# Substitutions in a nanobody designed against PtxB3

Target, the PtxB3 protein from Gammaproteobacteria (possibly one domain of it): MTYNIWCVCGCGLGSSFALEMTAKPVLEKLGIDFSLNHTTVSEVLALKPDAIITSSSFSDAIKASASPEDAEKIITIQKFTDSNEMEEKLNKFFNHK

Starting nanobody (VHH, 120 residues): DVQLVESGGGLVQPGGSLRLSCAASGDTSGIFLMGWYRQAPGKQRELVATIINDGYTYYADSVKGRFTISRDNAKNTVYLQMNSLRPEDTAVYYCNALVEISDNDFPRYWGQGTLVTVSS

The site on the target combined a helical stretch, from L13 to E28, with a loop spanning Q78 to T81. The helix offered nonpolar surface at F17, A18 and M21, followed by charges at K24 and E28. The nanobody's CDR1 and CDR2 lay against this helix, while CDR3 reached both its beginning and the loop.

All structures and binding changes described here were computational predictions rather than experimental observations. Residues are numbered sequentially along each chain, not by an antibody scheme. Each variant was made from, and compared with, the current lead, initially the starting design.

## 1. T50V

T50V, in CDR2, was predicted to bind much more weakly. T50 had only grazed target F17 and M21, and the variant could not be placed reliably on the target. Valine resembles threonine in shape but has no hydroxyl, so that group may have supported the nanobody's local structure. The target contacts alone did not explain the loss, and T50 stayed.

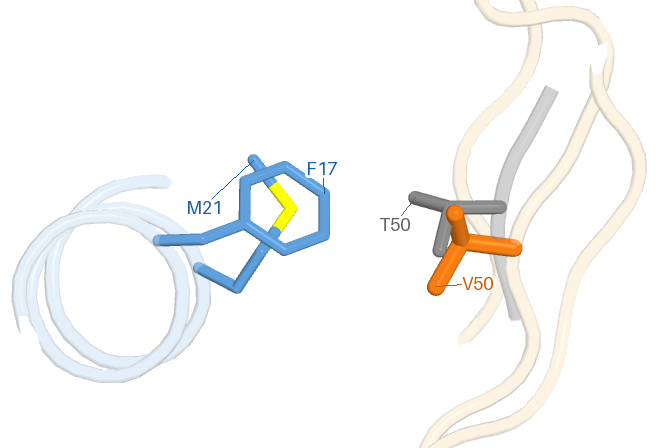
T50V near target F17 and M21, with the old side chain in gray, the new one in orange and target residues in blue. Dashes in these pictures mark polar contacts in a single prediction; a bond that most other predictions lack is treated as absent in the text.

## 2. I52L and N104D

Predicted affinity fell when I52L in CDR2 was combined with N104D in CDR3. I52 had rested against target M21. N104 had hydrogen-bonded to the target backbone at Q78 and F80, leaned on F80, and bonded through its own backbone to target S15.

The variant had no dependable binding arrangement and was dropped. Aspartate lacks asparagine's side-chain hydrogen-bond donor, and leucine branches differently from isoleucine, so either substitution could have been responsible.

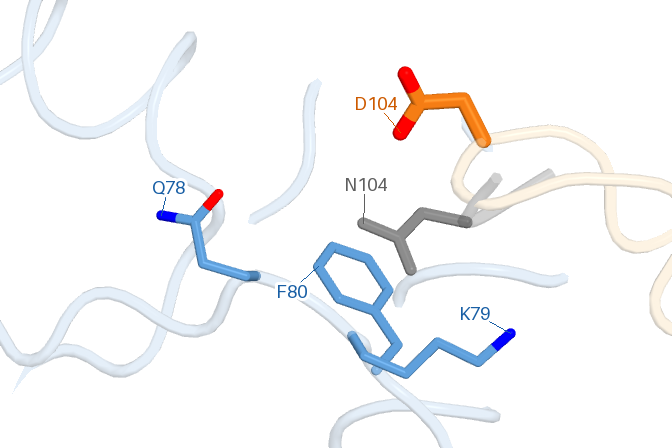
N104D with target Q78, K79 and F80.

## 3. F106L

The CDR3 substitution F106L was predicted to boost binding. Leucine kept the backbone hydrogen bond to target S15 and the packing against S15, A18 and T81, but gave up phenylalanine's contact with target F80. Nearby, binder E100 gained a hydrogen bond to target T81. A smaller, still nonpolar side chain may have let CDR3 settle better against the target loop. This variant became the current lead.

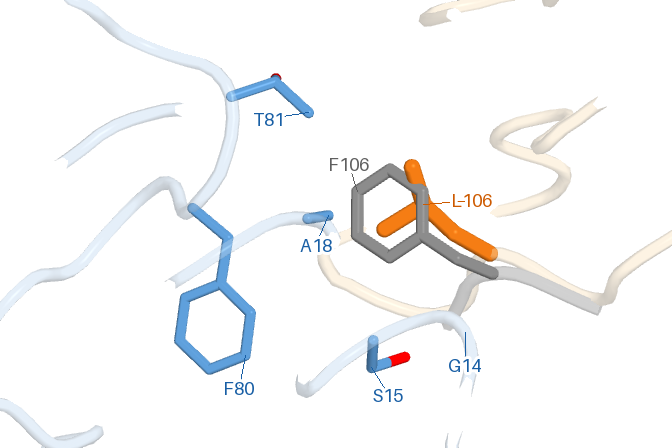
F106L among target G14, S15, A18, F80 and T81.

## 4. I52W

With I52W in CDR2, the modelled interaction got far weaker. Isoleucine had lain against target M21, whereas the tryptophan variant found no convincing position on the target. The bulky indole ring probably needed more room than was available beside the helix. The current lead was unchanged.

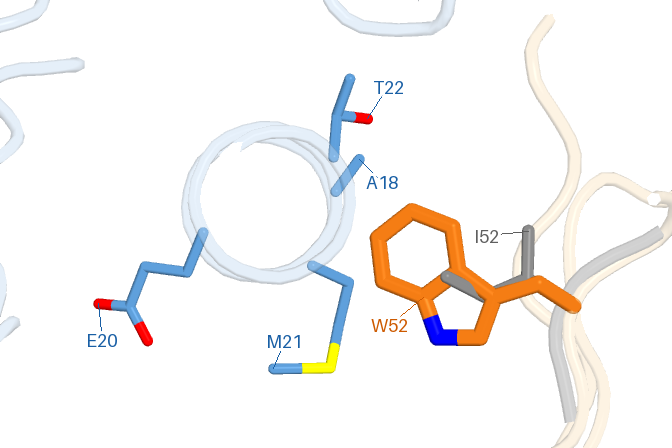
I52W, overlaid on the earlier design's pose, with target A18, E20, M21 and T22.

## 5. L98F and D105Y

A variant carrying L98F and D105Y, both in CDR3, had lower predicted affinity. L98 had fitted against target G14, F17 and A18. Phenylalanine retained G14 and F17 but lost A18, and binder L106 stopped packing against target S15. Position 105 only brushed S15 with either side chain.

A rigid ring at 98 might have shifted CDR3 on the helix, although the effects of the substitutions could not be separated. Neither was kept.

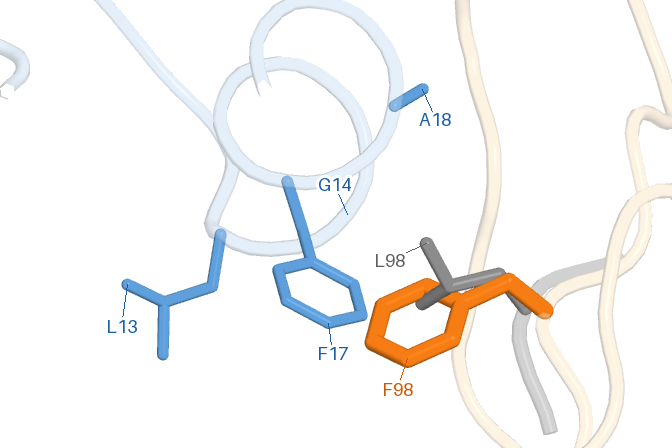
L98F beside target L13, G14, F17 and A18.

## 6. N104T and D105E

Together, N104T and D105E in CDR3 raised predicted affinity. Threonine kept the backbone hydrogen bond to target S15 and the packing against target F80, but lost asparagine's bonds to the Q78 and F80 backbone. E105, like the aspartate before it, scarcely reached S15.

The gains appeared at neighbouring positions. Binder D103 formed a backbone-to-backbone hydrogen bond with target F80 and packed against K79, while binder E100 settled against target T81. Threonine's branched side chain may have favored a closer-fitting loop shape, but neither substitution was tested alone. Both were carried forward in the current lead.

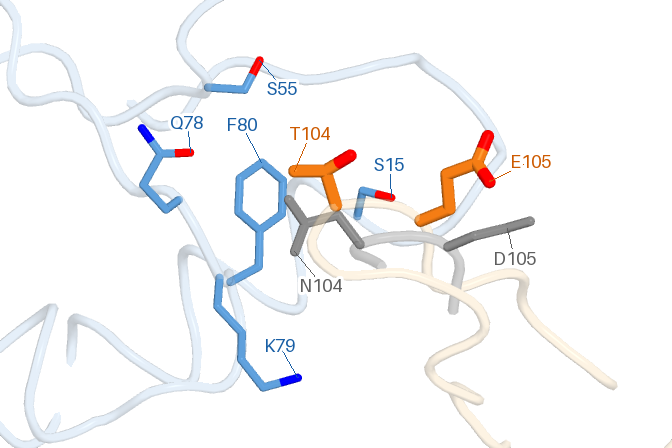
N104T and D105E with target S15, S55, Q78, K79 and F80.

## 7. D54N

D54N, in CDR2, left predicted affinity about the same. Aspartate had made no consistent target contact, and asparagine only skimmed target S83. Removing a charge at the edge of the interface seemed to matter little, and the current lead kept D54.

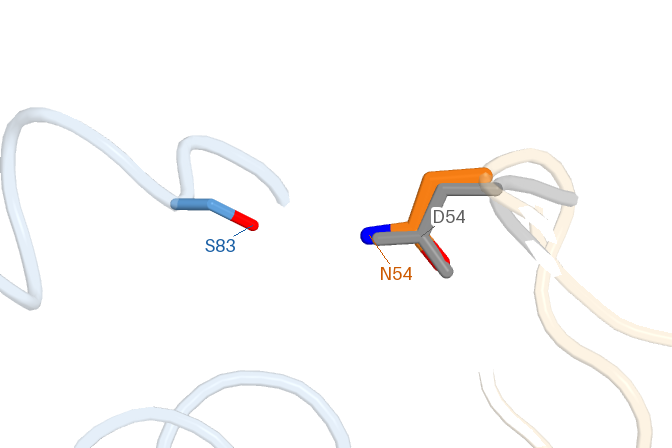
D54N near target S83.

## 8. L106F

L106F, which restored the original CDR3 residue, was predicted to diminish binding. In the current lead, L106 packed against target S15, A18, F80 and T81, and its backbone bonded to S15. Phenylalanine preserved all of this and added a backbone-to-backbone hydrogen bond with target G14.

However, binder E100 lost both its hydrogen bond and its packing with target T81. This mirrored variant 3 and suggested that the ring interfered with E100's approach to the target loop. L106 was retained.

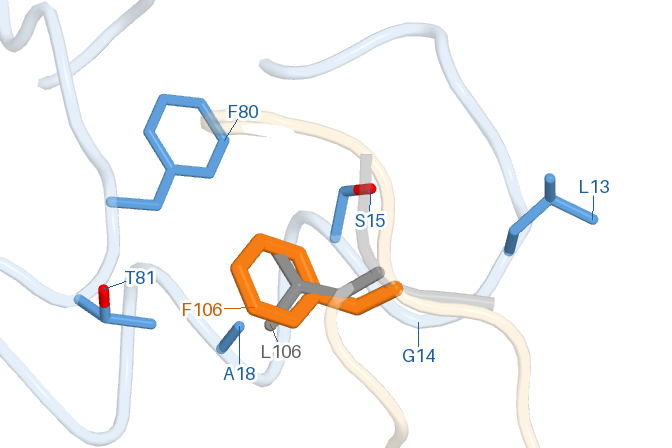
L106F among target L13, G14, S15, A18, F80 and T81.

## 9. Y58E and L106F

Pairing Y58E in CDR2 with L106F in CDR3 made predicted affinity fall sharply. Y58 had leaned on target K24, and L106 had sat between the target's helix and loop. The variant's placement was too uncertain to assign new contacts. L106F had already been unfavorable alone, and removing the tyrosine at the other end of the site may have compounded that. The pair was discarded.

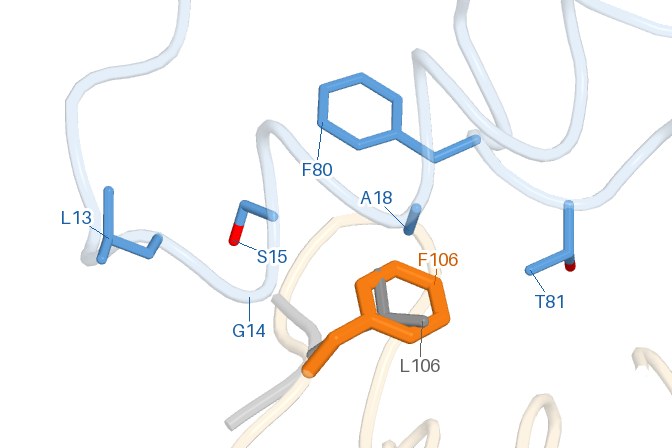
The L106F substitution of this pair, with target G14, S15, A18, F80 and T81.

## 10. I52D and T104S

The variant with I52D in CDR2 and T104S in CDR3 was predicted to bind far more weakly. It gave no reliable bound structure. Aspartate put a charge where isoleucine had met the nonpolar target M21, while serine removed a methyl group from the residue lying against target F80. Either could have spoiled the fit, and neither was adopted.

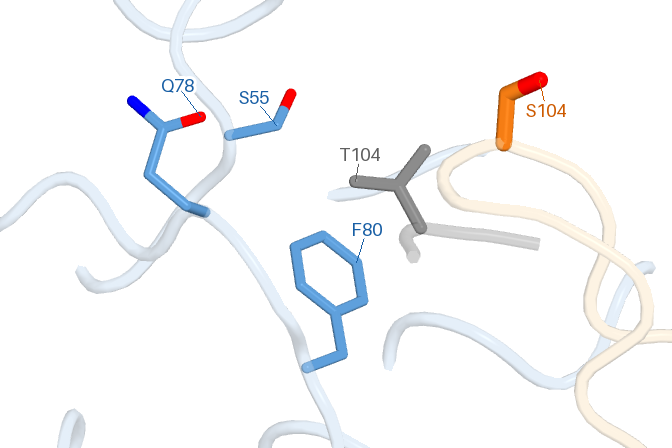
T104S, overlaid on the earlier design's pose, with target S55, Q78 and F80.

## 11. D54N and Y58E

The modelled interaction was essentially unchanged by D54N and Y58E together in CDR2. E58 still packed against target K24 and added a salt bridge to it, but also came close to the like-charged target E28. N54 hardly touched target S83.

Elsewhere, binder E105 gained contact with target C11, binder L47 lost target F17, and binder R108 lost target G14 and F17. Repulsion and lost packing plausibly offset the new salt bridge. The current lead stayed in place.

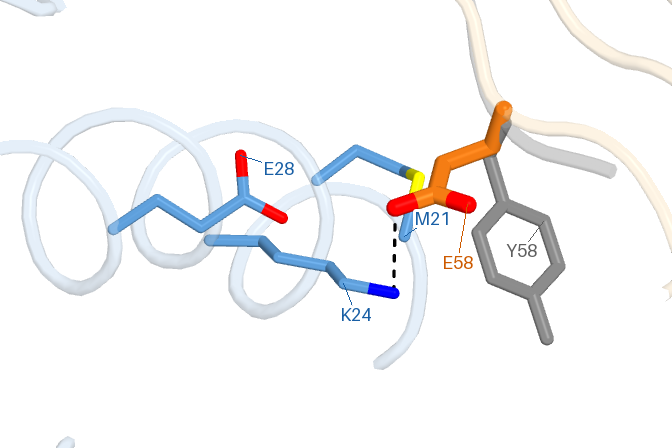
Y58E with target M21, K24 and E28.

## 12. D54N and L106F

Predicted affinity was much lower with D54N in CDR2 plus L106F in CDR3. N54 again just grazed target S83, and F106 made the same contacts as leucine. As in variant 8, binder E100 lost its hydrogen bond and packing with target T81. This time F106 gained no bond to target G14, and binder R108 lost contact with that residue.

The pattern again pointed to phenylalanine disturbing its neighbours, though the contacts did not fully explain the size of the drop. The variant was set aside.

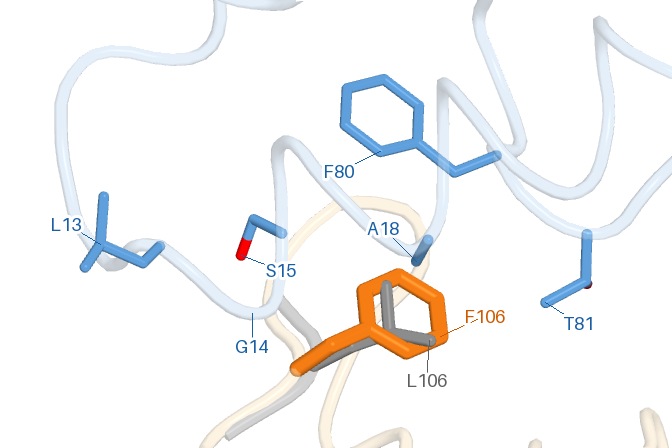
L106F shown against target L13, G14, S15, A18, F80 and T81.

## 13. I52V

With I52V in CDR2, the nanobody was predicted to bind more tightly. Valine, one carbon smaller, made only glancing contact with target M21, where isoleucine had packed. Binder T50 now packed against target F17, while binder R108 lost its contact with F17.

Trimming position 52 may have allowed the adjacent part of CDR2 to sit closer to the helix. That reading fitted the poorer predictions for tryptophan and for the pairs containing leucine or aspartate, none of which is both small and nonpolar. The variant became the current lead.

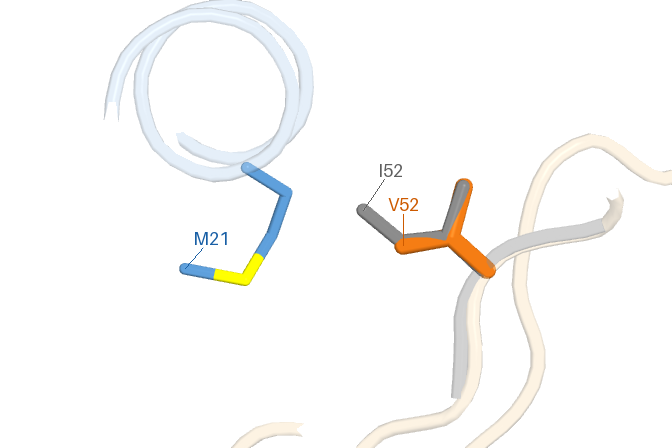
I52V beside target M21.

## 14. D103Y

D103Y, in CDR3, weakened the modelled interaction. Tyrosine kept the backbone hydrogen bond with target F80 and the packing against K79, and it also reached target Q78. However, aspartate's salt bridge to target K79 disappeared, as did the one from binder E100. The added surface contact apparently could not replace charge pairing with this lysine, and D103 was kept.

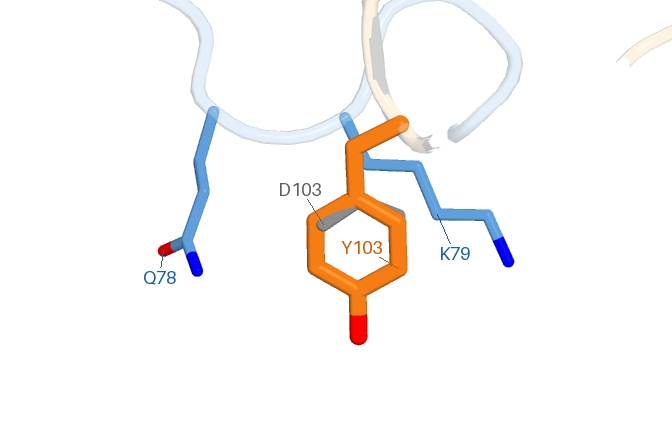
D103Y with target Q78 and K79.

## 15. F32I

Predicted affinity fell steeply with F32I in CDR1. F32 had spanned target A18 on the helix and T81 on the loop, and the variant had no well-defined position on the target. Isoleucine is also nonpolar, but it probably lacked the reach and flat face needed to bridge these surfaces. F32 remained in the current lead.

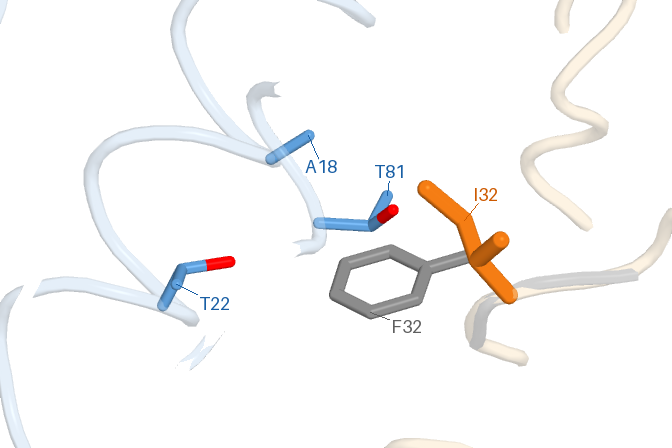
F32I, overlaid on the earlier design's pose, with target A18, T22 and T81.

## 16. Y56R

The CDR2 substitution Y56R was predicted to diminish binding greatly. Tyrosine had lain against target K24 and P25 and hydrogen-bonded to E28. Arginine kept the P25 contact and bonded to the backbone of target M21, but lost K24 and formed no salt bridge with E28 despite its opposite charge. Binder L47 also lost contact with target F17.

Tyrosine's ring and hydroxyl seemed to match this mixed surface better than a flexible cation, and Y56 stayed.

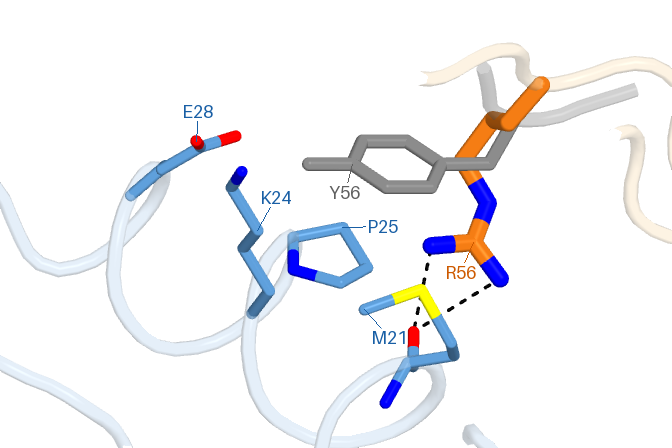
Y56R with target M21, K24, P25 and E28.

## 17. D54N

Tried on the current lead containing V52, D54N made no appreciable difference to predicted affinity. Aspartate and asparagine alike had only marginal contact with target S83, consistent with a peripheral role for this CDR2 position. The substitution was not carried forward.

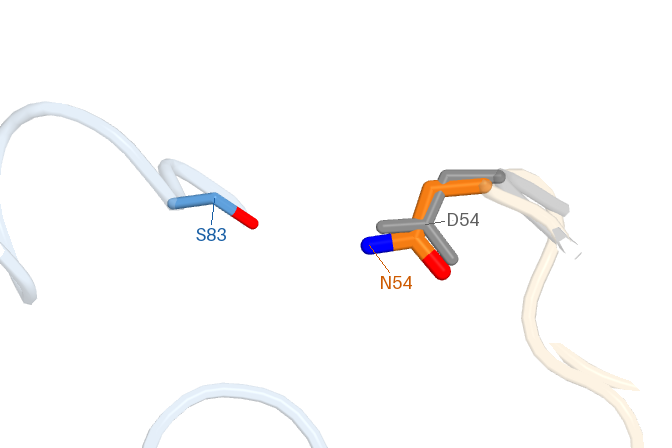
D54N alongside target S83.

## The final design

The best design was variant 13, which carried I52V, N104T, D105E and F106L. It was predicted to bind much more tightly than the starting nanobody, and its interface was modelled with confidence.

Final sequence: DVQLVESGGGLVQPGGSLRLSCAASGDTSGIFLMGWYRQAPGKQRELVATIVNDGYTYYADSVKGRFTISRDNAKNTVYLQMNSLRPEDTAVYYCNALVEISDTELPRYWGQGTLVTVSS

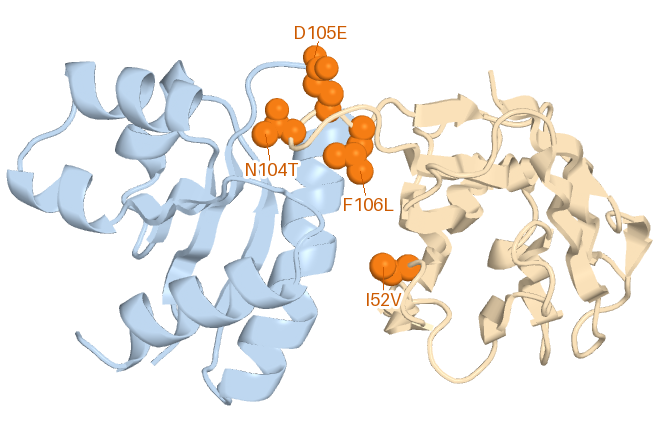
The final complex, with the target in pale blue, the nanobody in pale orange and the side chains changed by I52V, N104T, D105E and F106L as orange spheres.

## What this target wants from a binder

Along the target helix, the predictions favored closely fitting, largely nonpolar cover for F17, A18 and M21, supplied by binder F32, L33, L47, T50 and L98. The preferred choices were an aromatic ring at 32, threonine over valine at 50, and a small nonpolar residue at 52. Farther along, binder Y56 suited target K24, P25 and E28. Binder positions 54 and 58 were more tolerant, accepting asparagine and glutamate without predicted benefit while L106 was present.

At the target loop, the predictions favored acidic residues at binder 100 and 103 to pair with target K79. They also favored T104, introduced together with E105, and leucine at 106, with the backbones of 104 and 106 bonding to target S15.

The changes to avoid, by these predictions, were added bulk at binder 52 or 106, loss of the ring at 32 or 56, valine at 50 and tyrosine in place of the acid at 103. A charge at 52 and a ring at 98 were also suspect, although each was tested only alongside another substitution.